The target is a NUDIX hydrolase from Eubacteriales.

Target sequence (residues unprefixed): MLKLSFYELNTIDDNKLDFAVIACRYNKKWIYVKHKKRNTWEIPGGHKETNENIDTAAKRELYEETGAKKFDLYPICIYSVDRENDKSYGQLYYADVYCFGNLPDYEIEKIKLFDSIPSNLTYPLIQPTLLEKVKQFGVIK

Starting antibody Fv (heavy chain H: and light chain L:, each numbered sequentially): VH: QVQLVQSGAEVKKPGASVKVSCKASGYTDTLYYMNWVRQAPGQGLEWMGEILFLIGVTYYDEKFQGRVTMTRDTSISTAYMELSRLRSDDTAVYYCARGSVSPPAAFAYWGQGTTVTVSS VL: DIQMTQSPSFLSASVGDRVTITCRASQSIDDLLAWYQQKPEKAPKRLIYKASILASGVPSRFSGSGSGTEFTLTISSLQPEDFATYYCQQGLGDTYTFGQGTKLEIK

Co-folded model of the target and the binder:
Amino acid sequence: MLKLSFYELNTIDDNKLDFAVIACRYNKKWIYVKHKKRNTWEIPGGHKETNENIDTAAKRELYEETGAKKFDLYPICIYSVDRENDKSYGQLYYADVYCFGNLPDYEIEKIKLFDSIPSNLTYPLIQPTLLEKVKQFGVIK
Amino acid sequence: QVQLVQSGAEVKKPGASVKVSCKASGYTDTLYYMNWVRQAPGQGLEWMGEILFLIGVTYYDEKFQGRVTMTRDTSISTAYMELSRLRSDDTAVYYCARGSVSPPAAFAYWGQGTTVTVSS
Amino acid sequence: DIQMTQSPSFLSASVGDRVTITCRASQSIDDLLAWYQQKPEKAPKRLIYKASILASGVPSRFSGSGSGTEFTLTISSLQPEDFATYYCQQGLGDTYTFGQGTKLEIK
Repeated sequence: MLKLSFYELNTIDDNKLDFAVIACRYNKKWIYVKHKKRNTWEIPGGHKETNENIDTAAKRELYEETGAKKFDLYPICIYSVDRENDKSYGQLYYADVYCFGNLPDYEIEKIKLFDSIPSNLTYPLIQPTLLEKVKQFGVIK
Repeated sequence: QVQLVQSGAEVKKPGASVKVSCKASGYTDTLYYMNWVRQAPGQGLEWMGEILFLIGVTYYDEKFQGRVTMTRDTSISTAYMELSRLRSDDTAVYYCARGSVSPPAAFAYWGQGTTVTVSS
Repeated sequence: DIQMTQSPSFLSASVGDRVTITCRASQSIDDLLAWYQQKPEKAPKRLIYKASILASGVPSRFSGSGSGTEFTLTISSLQPEDFATYYCQQGLGDTYTFGQGTKLEIK
């Protein structure tokens, strides 16, 4: 059974944070990414690398998954995903993207812009709640 | 505090190549763009291109595409700019300048400049 | 490519004067504009970024304003150390473009 919990920023040590997730917009539309081996949409994000803090991971993952070159980045909250005997922590961000370079040839097939959350999500039990947290935070213009 | 120290002045003949180094020091974020900007005598600033230091991806101004190569060595925190097939109008001071990904804060840190003189 | 035009190209003023330098972009660059000061034989020094944010260590007599295509740098009361060349720079997109510069000299 999946359980989603939320925490204030800086209440979980950086070394315990597993991944960053970045809800981001360009020209007032939401950016979603499609993994080359999937048929679903997801919010950009990925795992922290060795000797990397979570903010650096968020910036790197946003570049790697979307090609974003320049953006404003706002940390929102920490969340945990509990699955039976597995618990992981993510840090949620919002980004306003100003421009893109070429999409890096990694694991993402393409990006797409949506007016609202797409219906075919990779993580349908998690991502809608994360987007709502971002909207509640009040950084969207 | 971040400091950028460039290699020394160069005198070159037309047709040669020059490679300028830029060593970064100081405690800072590792995800940044190193930019190269030149300034001919009595002229303004001209952007040449950039390299995303951690990853190595490059973006060049079209004027220099095919003549410029930007590289880096992460183990010694050093970026390089090489300009080939030099002409007399490549005579300039070449600066490295560090740009940020987020926020887009322009070039906060500049090297001291490297004078390259191209003469026959 | 985005062209940046500064005006004036040359400005003569006295210590204590208020001066304004303007910069026009050929298309909207949002607020992604920076201002630099350059003295002879020296690297440029960043004064302002994102149109209006004062860089660390820059005196408060410097201010920037504007968005879209029209931008200004204002020095509220010139000091002797402010006589230099000033450049604007756009940072939207794949490239950076500098204005041609404004040389500020003592009257």

All structures and binding effects are computed with a model, and none is measured.

## Step 1

All told, the H:Y33->F + H:P103->V + H:P104->R + L:D94->T variant is predicted to bind far more weakly than the starting Fv, which remains the parent sequence. Before the edits, H:Y33 lies against K69 and H:P104 against K70 and Y98, while H:P103 and L:D94 only graze the target. The variant cannot be placed reliably. An arginine beside K70 may be repelled, but no single edit can be blamed here.

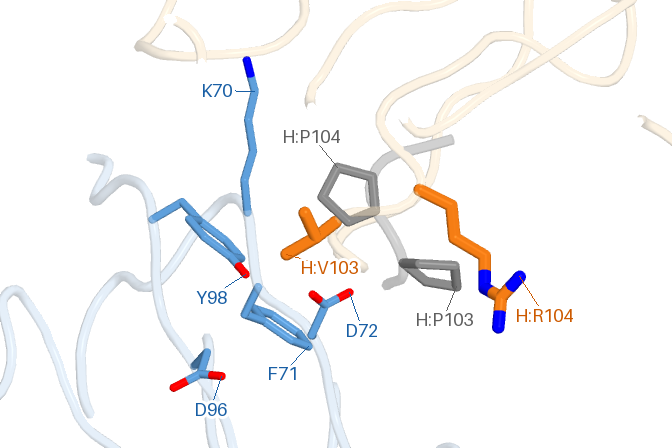
H:P104->R and H:P103->V, with old side chains in gray, new ones in orange and target residues K70, F71, D72, D96 and Y98 in blue. Each close-up shows one of several predicted models, with close polar atoms joined by dashes; a bond that most other predictions lack is treated as absent in the text.

## Step 2

The binder is modified through L:L32->P in CDR-L1, and its predicted affinity falls sharply. The leucine rests against the ring of Y98, whereas the proline variant has no dependable binding geometry. Proline may offer less nonpolar surface or strain the loop in this sequence context, though the cause is unresolved. The edit is dropped.

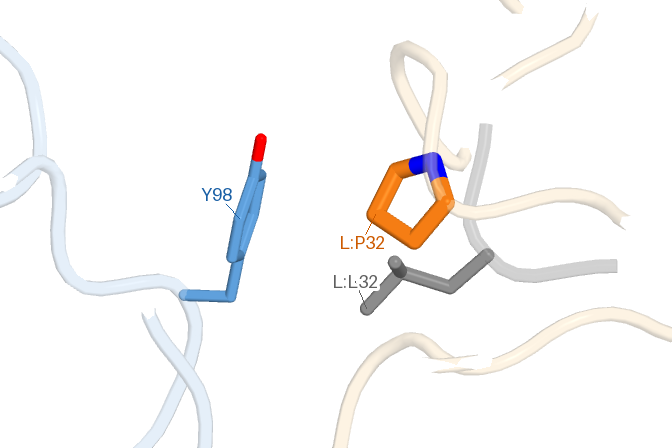
L:L32->P beside target Y98.

## Step 3

Should H:Y33->F be adopted, the target is expected to be held more tightly. Both rings at this CDR-H1 position lie against K69, and H:S102 gains packing with K59. Removing the hydroxyl may suit the hydrocarbon stem of K69 better, although the local contacts show no clear cause. The edit joins the parent sequence.

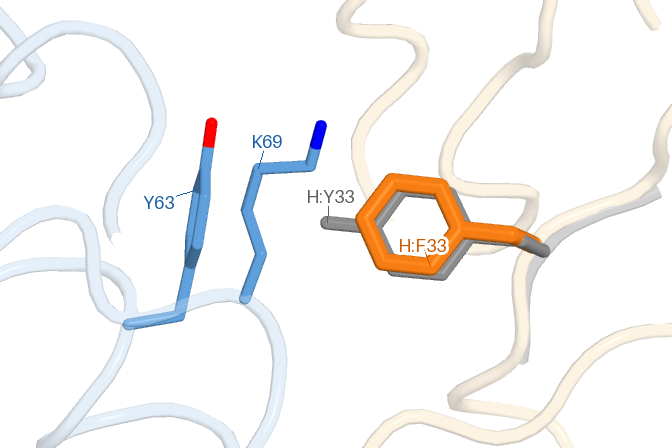
H:Y33->F with target Y63 and K69.

## Step 4

With L:D30->R in place, the target is modelled as better engaged than by the parent sequence. The CDR-L1 aspartate scarcely reaches Y98, but arginine lies against that ring and forms a salt bridge with D96. Neighbouring L:D31 also gains a hydrogen bond to Y98. The longer reach and complementary charge probably account for the gain, and the edit is carried forward.

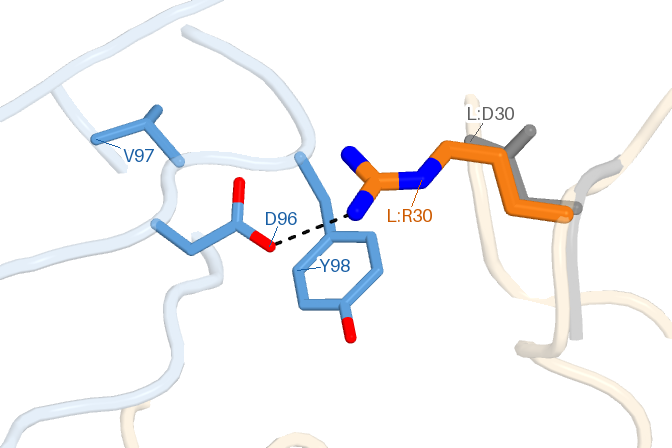
L:D30->R with target D96, V97 and Y98.

## Step 5

Given H:Y59->W + H:P104->W + L:L32->M + L:D94->Y, the variant is expected to fall far short of the parent sequence in binding. In the parent, H:Y59 meets K69 and G101, H:P104 meets K70 and Y98, L:L32 rests on Y98, and L:D94 brushes K69 and F100. No credible complex emerges for the variant. The added aromatic bulk may crowd the interface, and none of the edits is kept.

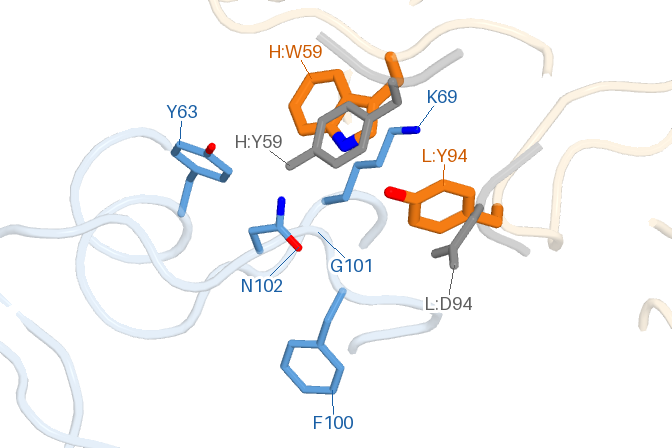
H:Y59->W and L:D94->Y with target Y63, K69, F100, G101 and N102.

## Step 6

For predicted binding, H:F33->L + H:P103->L + L:G93->A + L:Y96->R is very harmful. The parent surrounds adjacent lysines, with H:F33 against K69, L:Y96 against K70 and the L:G93 backbone hydrogen-bonded to K70, while H:P103 makes only marginal contact. The variant's placement is too uncertain to assign contacts. Losing both rings and adding positive charge near K70 may contribute. The set is discarded.

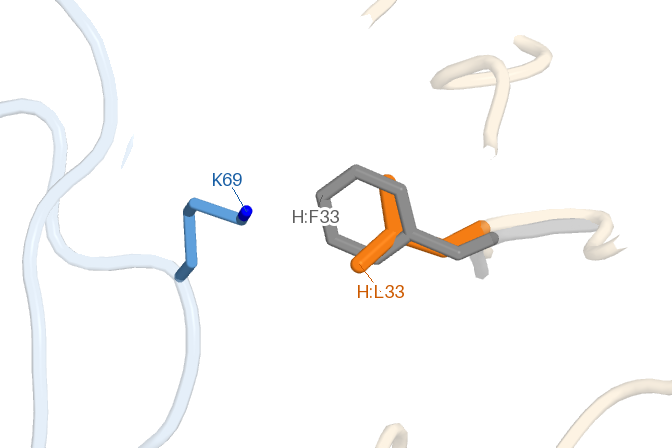
H:F33->L beside target K69, with the variant laid onto the parent's pose.

## Step 7

All told, the H:D29->F + H:V101->L + L:L32->P + L:Y96->S variant is predicted to bind more weakly. H:L101 in CDR-H3 keeps the backbone hydrogen bond and packing with F71 and extends to Y63 and K69. Elsewhere, H:L31 reaches T56 and the L:D94 backbone bonds to K69. However, L:S96 gives up the tyrosine's contact with K70, which may outweigh these additions. Neither residue at H:29 makes steady contact. L:P32 still meets Y98, so the proline of step 2 does not always prevent a defined complex. The parent sequence stands.

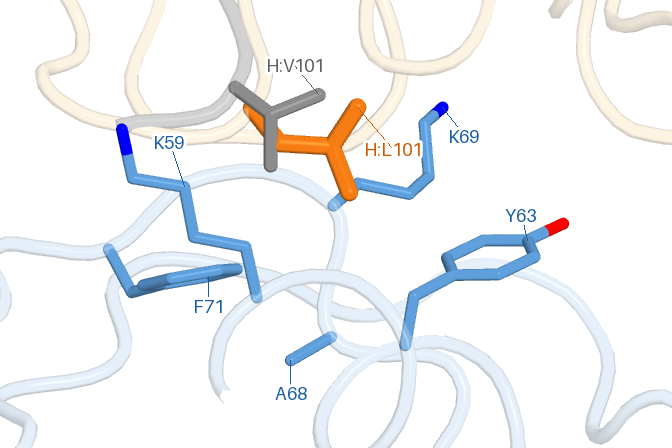
H:V101->L with target K59, Y63, A68, K69 and F71.

## Step 8

The binder is modified through L:G91->V in CDR-L3, and its computed affinity holds roughly steady. Valine retains the backbone hydrogen bond to K70 and adds packing against it. New hydrogen bonds link H:Y59 to Y63 and L:Y96 to K69, but the one between the L:G93 backbone and K70 disappears. Gains and losses seem to cancel, and glycine stays.

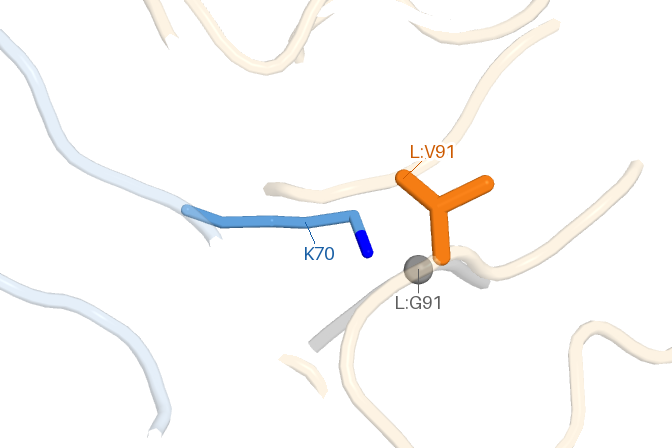
L:G91->V beside target K70.

## Step 9

Should H:P104->R be adopted, the target is predicted to be held far more weakly. The CDR-H3 proline sits against K70 and Y98, while arginine instead forms a salt bridge with D72. The rest of the loop changes partners: H:V101 meets K59, H:P103 meets K70, and H:S102 bonds to D72 while losing its K59 contacts and its hydrogen bond to the F71 backbone. Proline probably maintains a loop shape that is worth more than the new charge pair, and it is retained.

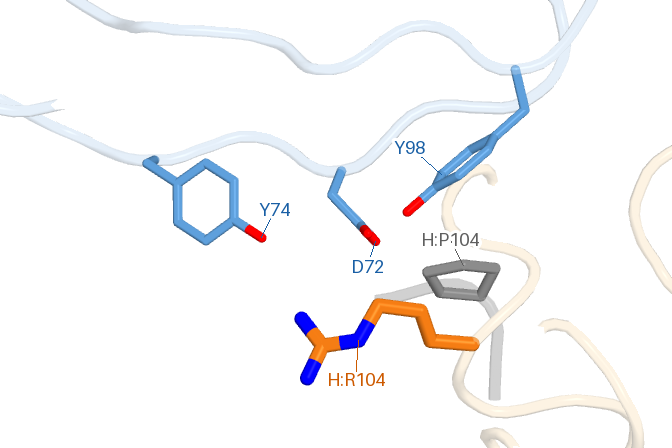
H:P104->R with target D72, Y74 and Y98, with the parent laid onto the variant's pose.

## Step 10

With H:S102->M in place, predicted engagement of the target is far worse than with the parent sequence. This small CDR-H3 serine fits against K59 and F71, bonding through its own backbone to K59 and through its hydroxyl to the F71 backbone. The methionine variant finds no reliable position on the target, plausibly because it needs more room and lacks the hydroxyl. The edit is rejected.

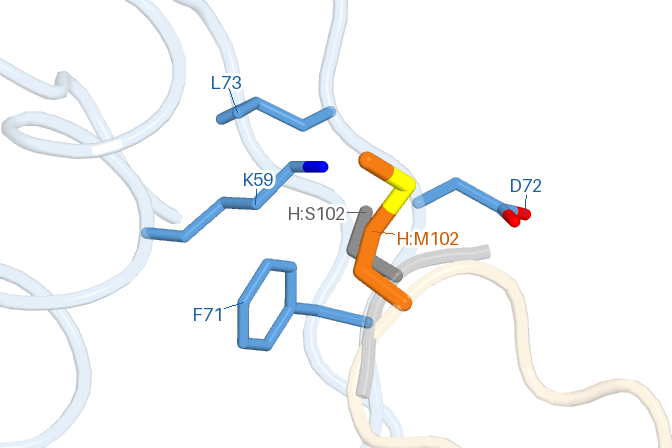
H:S102->M with target K59, F71, D72 and L73.

## Step 11

Given H:F33->P, the variant is expected to fall well below the parent sequence in binding. Phenylalanine covers K69, whereas proline makes no lasting contact with the target. The large loss suggests that a ring against this lysine matters, although proline may also distort CDR-H1. H:F33 remains.

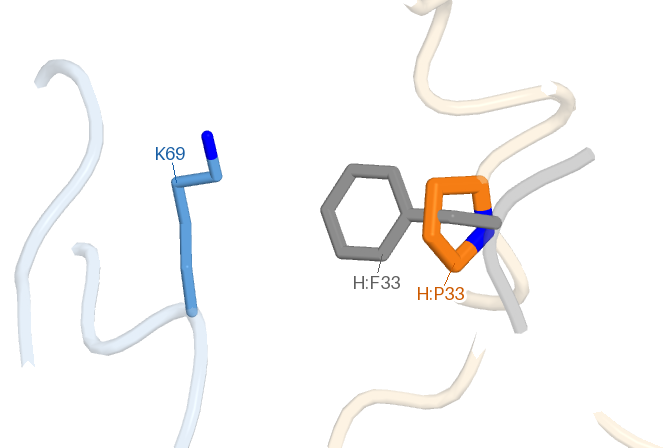
H:F33->P beside target K69.

## Step 12

For binding to the target, L:L92->W is predicted to be harmful. Leucine and tryptophan at this CDR-L3 position both touch Y98. The variant loses the hydrogen bond from L:D31 to Y98, while H:S102 gains one to the L73 backbone. The larger ring may disturb the light-chain residues gathered around Y98, and the edit is not carried forward.

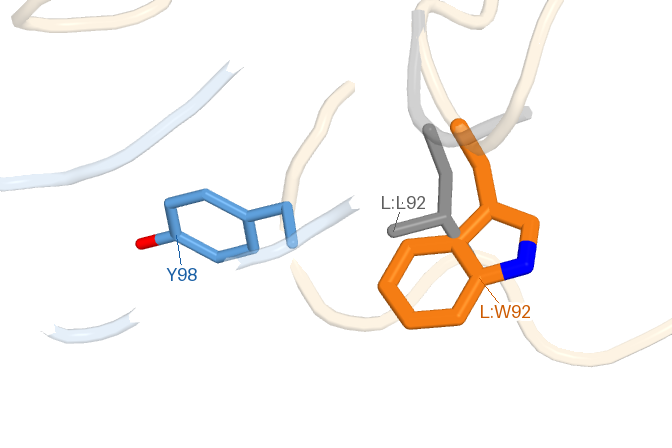
L:L92->W beside target Y98.

## Step 13

All told, the H:L52->F + H:P103->N + H:P104->W + L:R30->Y variant is computed to bind far more weakly. The edits replace the leucine against Y63, both CDR-H3 prolines and the arginine paired with D96, and no trustworthy complex results. Tyrosine cannot supply that salt bridge, and the loop may lose its shape without the prolines, but these effects cannot be separated. The parent sequence is unchanged.

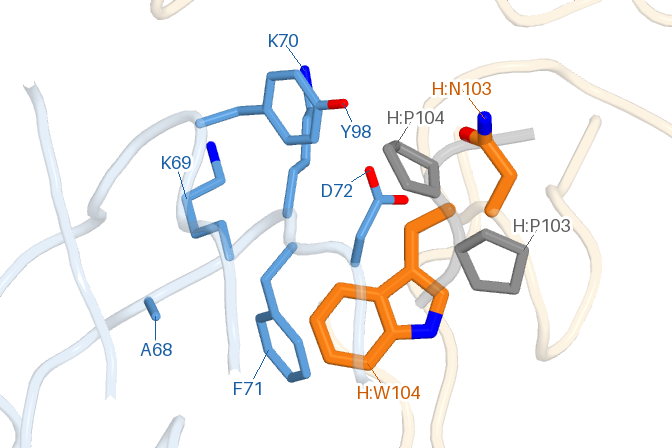
H:P104->W and H:P103->N with target K69, K70, F71, D72 and Y98, with the variant laid onto the parent's pose.

## Step 14

The binder is modified through H:L54->Y + H:V101->L + L:G93->S + L:D94->T, and its predicted affinity rises. In CDR-H2, where H:L54 has no stable contact, tyrosine lies against R60 and hydrogen-bonds to E64 on the target helix. H:L101 again adds Y63 and K69 to its F71 contacts. L:S93 preserves the backbone bond to K70, and L:T94 turns a glancing contact into a backbone bond to K69. Nearby, H:S102 bonds to the L73 backbone and H:P104 trades K70 for F71.

Broader coverage of the helix with the strand contacts largely intact is a plausible explanation. No edit can be credited alone, particularly as H:V101->L also appears in the unfavorable set of step 7. All four enter the parent sequence.

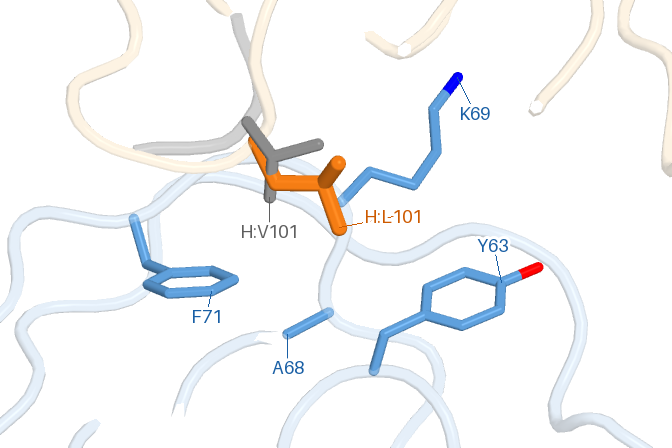
H:V101->L with target Y63, A68, K69 and F71.

## Step 15

Should H:S102->D be adopted, the target is expected to be held more weakly. Aspartate forms a salt bridge with K59 and keeps the bond to the L73 backbone, and H:P104 regains K70. However, the serine's hydrogen bonds with K59 and F71 are lost, and the new carboxylate sits close to D72. Repulsion and the lost bonds probably cost more than the salt bridge returns. Serine is kept.

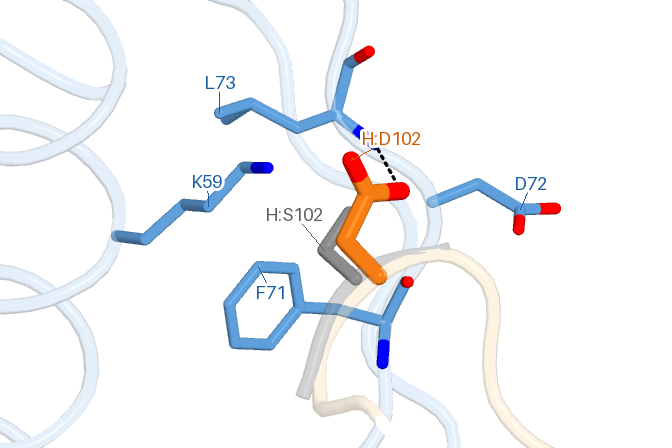
H:S102->D with target K59, F71, D72 and L73.

## Step 16

With H:F33->Y + H:P103->D + L:K50->S + L:G91->N in place, the target is modelled as far less well engaged than by the parent sequence. The edits undo step 3 beside K69, remove the CDR-L2 lysine paired with D72, put an acid where proline skims F71 and D72, and enlarge a glycine whose backbone bonds to K70. The variant's binding geometry is unresolved, so a poorer charge match around D72 is only a possible cause. The set is not adopted.

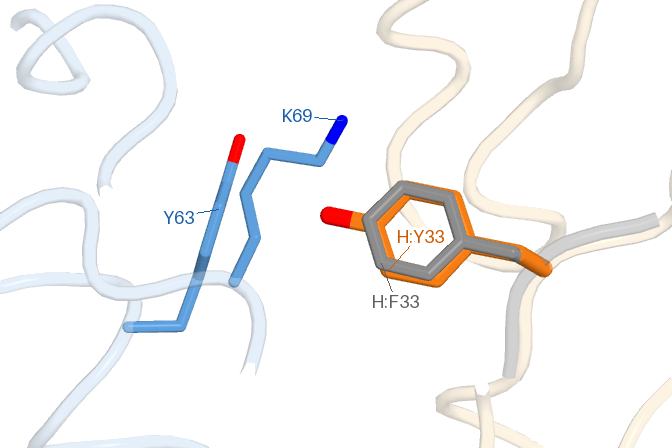
H:F33->Y with target Y63 and K69, with the variant laid onto the parent's pose.

## Final design

The best design is that of step 14, which carries H:Y33->F + H:L54->Y + H:V101->L + L:D30->R + L:G93->S + L:D94->T. It is predicted to bind far better than the starting Fv, and its interface is modelled with confidence.

Final sequence: VH: QVQLVQSGAEVKKPGASVKVSCKASGYTDTLYFMNWVRQAPGQGLEWMGEILFYIGVTYYDEKFQGRVTMTRDTSISTAYMELSRLRSDDTAVYYCARGSLSPPAAFAYWGQGTTVTVSS VL: DIQMTQSPSFLSASVGDRVTITCRASQSIRDLLAWYQQKPEKAPKRLIYKASILASGVPSRFSGSGSGTEFTLTISSLQPEDFATYYCQQGLSTTYTFGQGTKLEIK

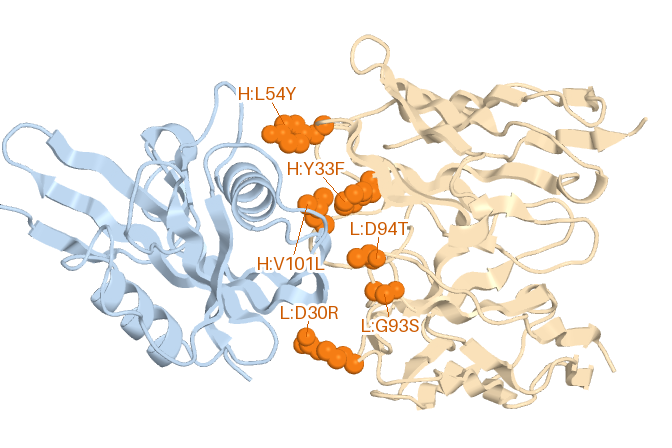
The final complex, with the target in pale blue, the binder in pale orange and side chains that differ from the start as orange spheres.

## What the target favors

The predictions favor a CDR-H3 that hydrogen-bonds to the target backbone at F71 and L73, with an aliphatic residue at H:101, a small neutral serine at H:102 and proline at H:104. Around K69 and K70, they favor phenylalanine at H:33, the rings of H:Y59 and L:Y96, and backbone hydrogen bonds from CDR-L3, while leucines at L:32 and L:92 suit Y98. Opposite charges pair H:E50 with K69, L:K50 with D72 and L:R30 with D96, though only the last is tested alone. On the helix, the favored design offers nonpolar H:L31, H:L52 and H:I55, together with the ring and hydroxyl of H:Y54.

The predictions disfavor bulk or negative charge at H:102, arginine at H:104, tryptophan at L:92, and proline at H:33 or L:32. A new salt bridge is favored where it adds to existing contacts, as at L:30, but not where it displaces the hydrogen bonds of CDR-H3.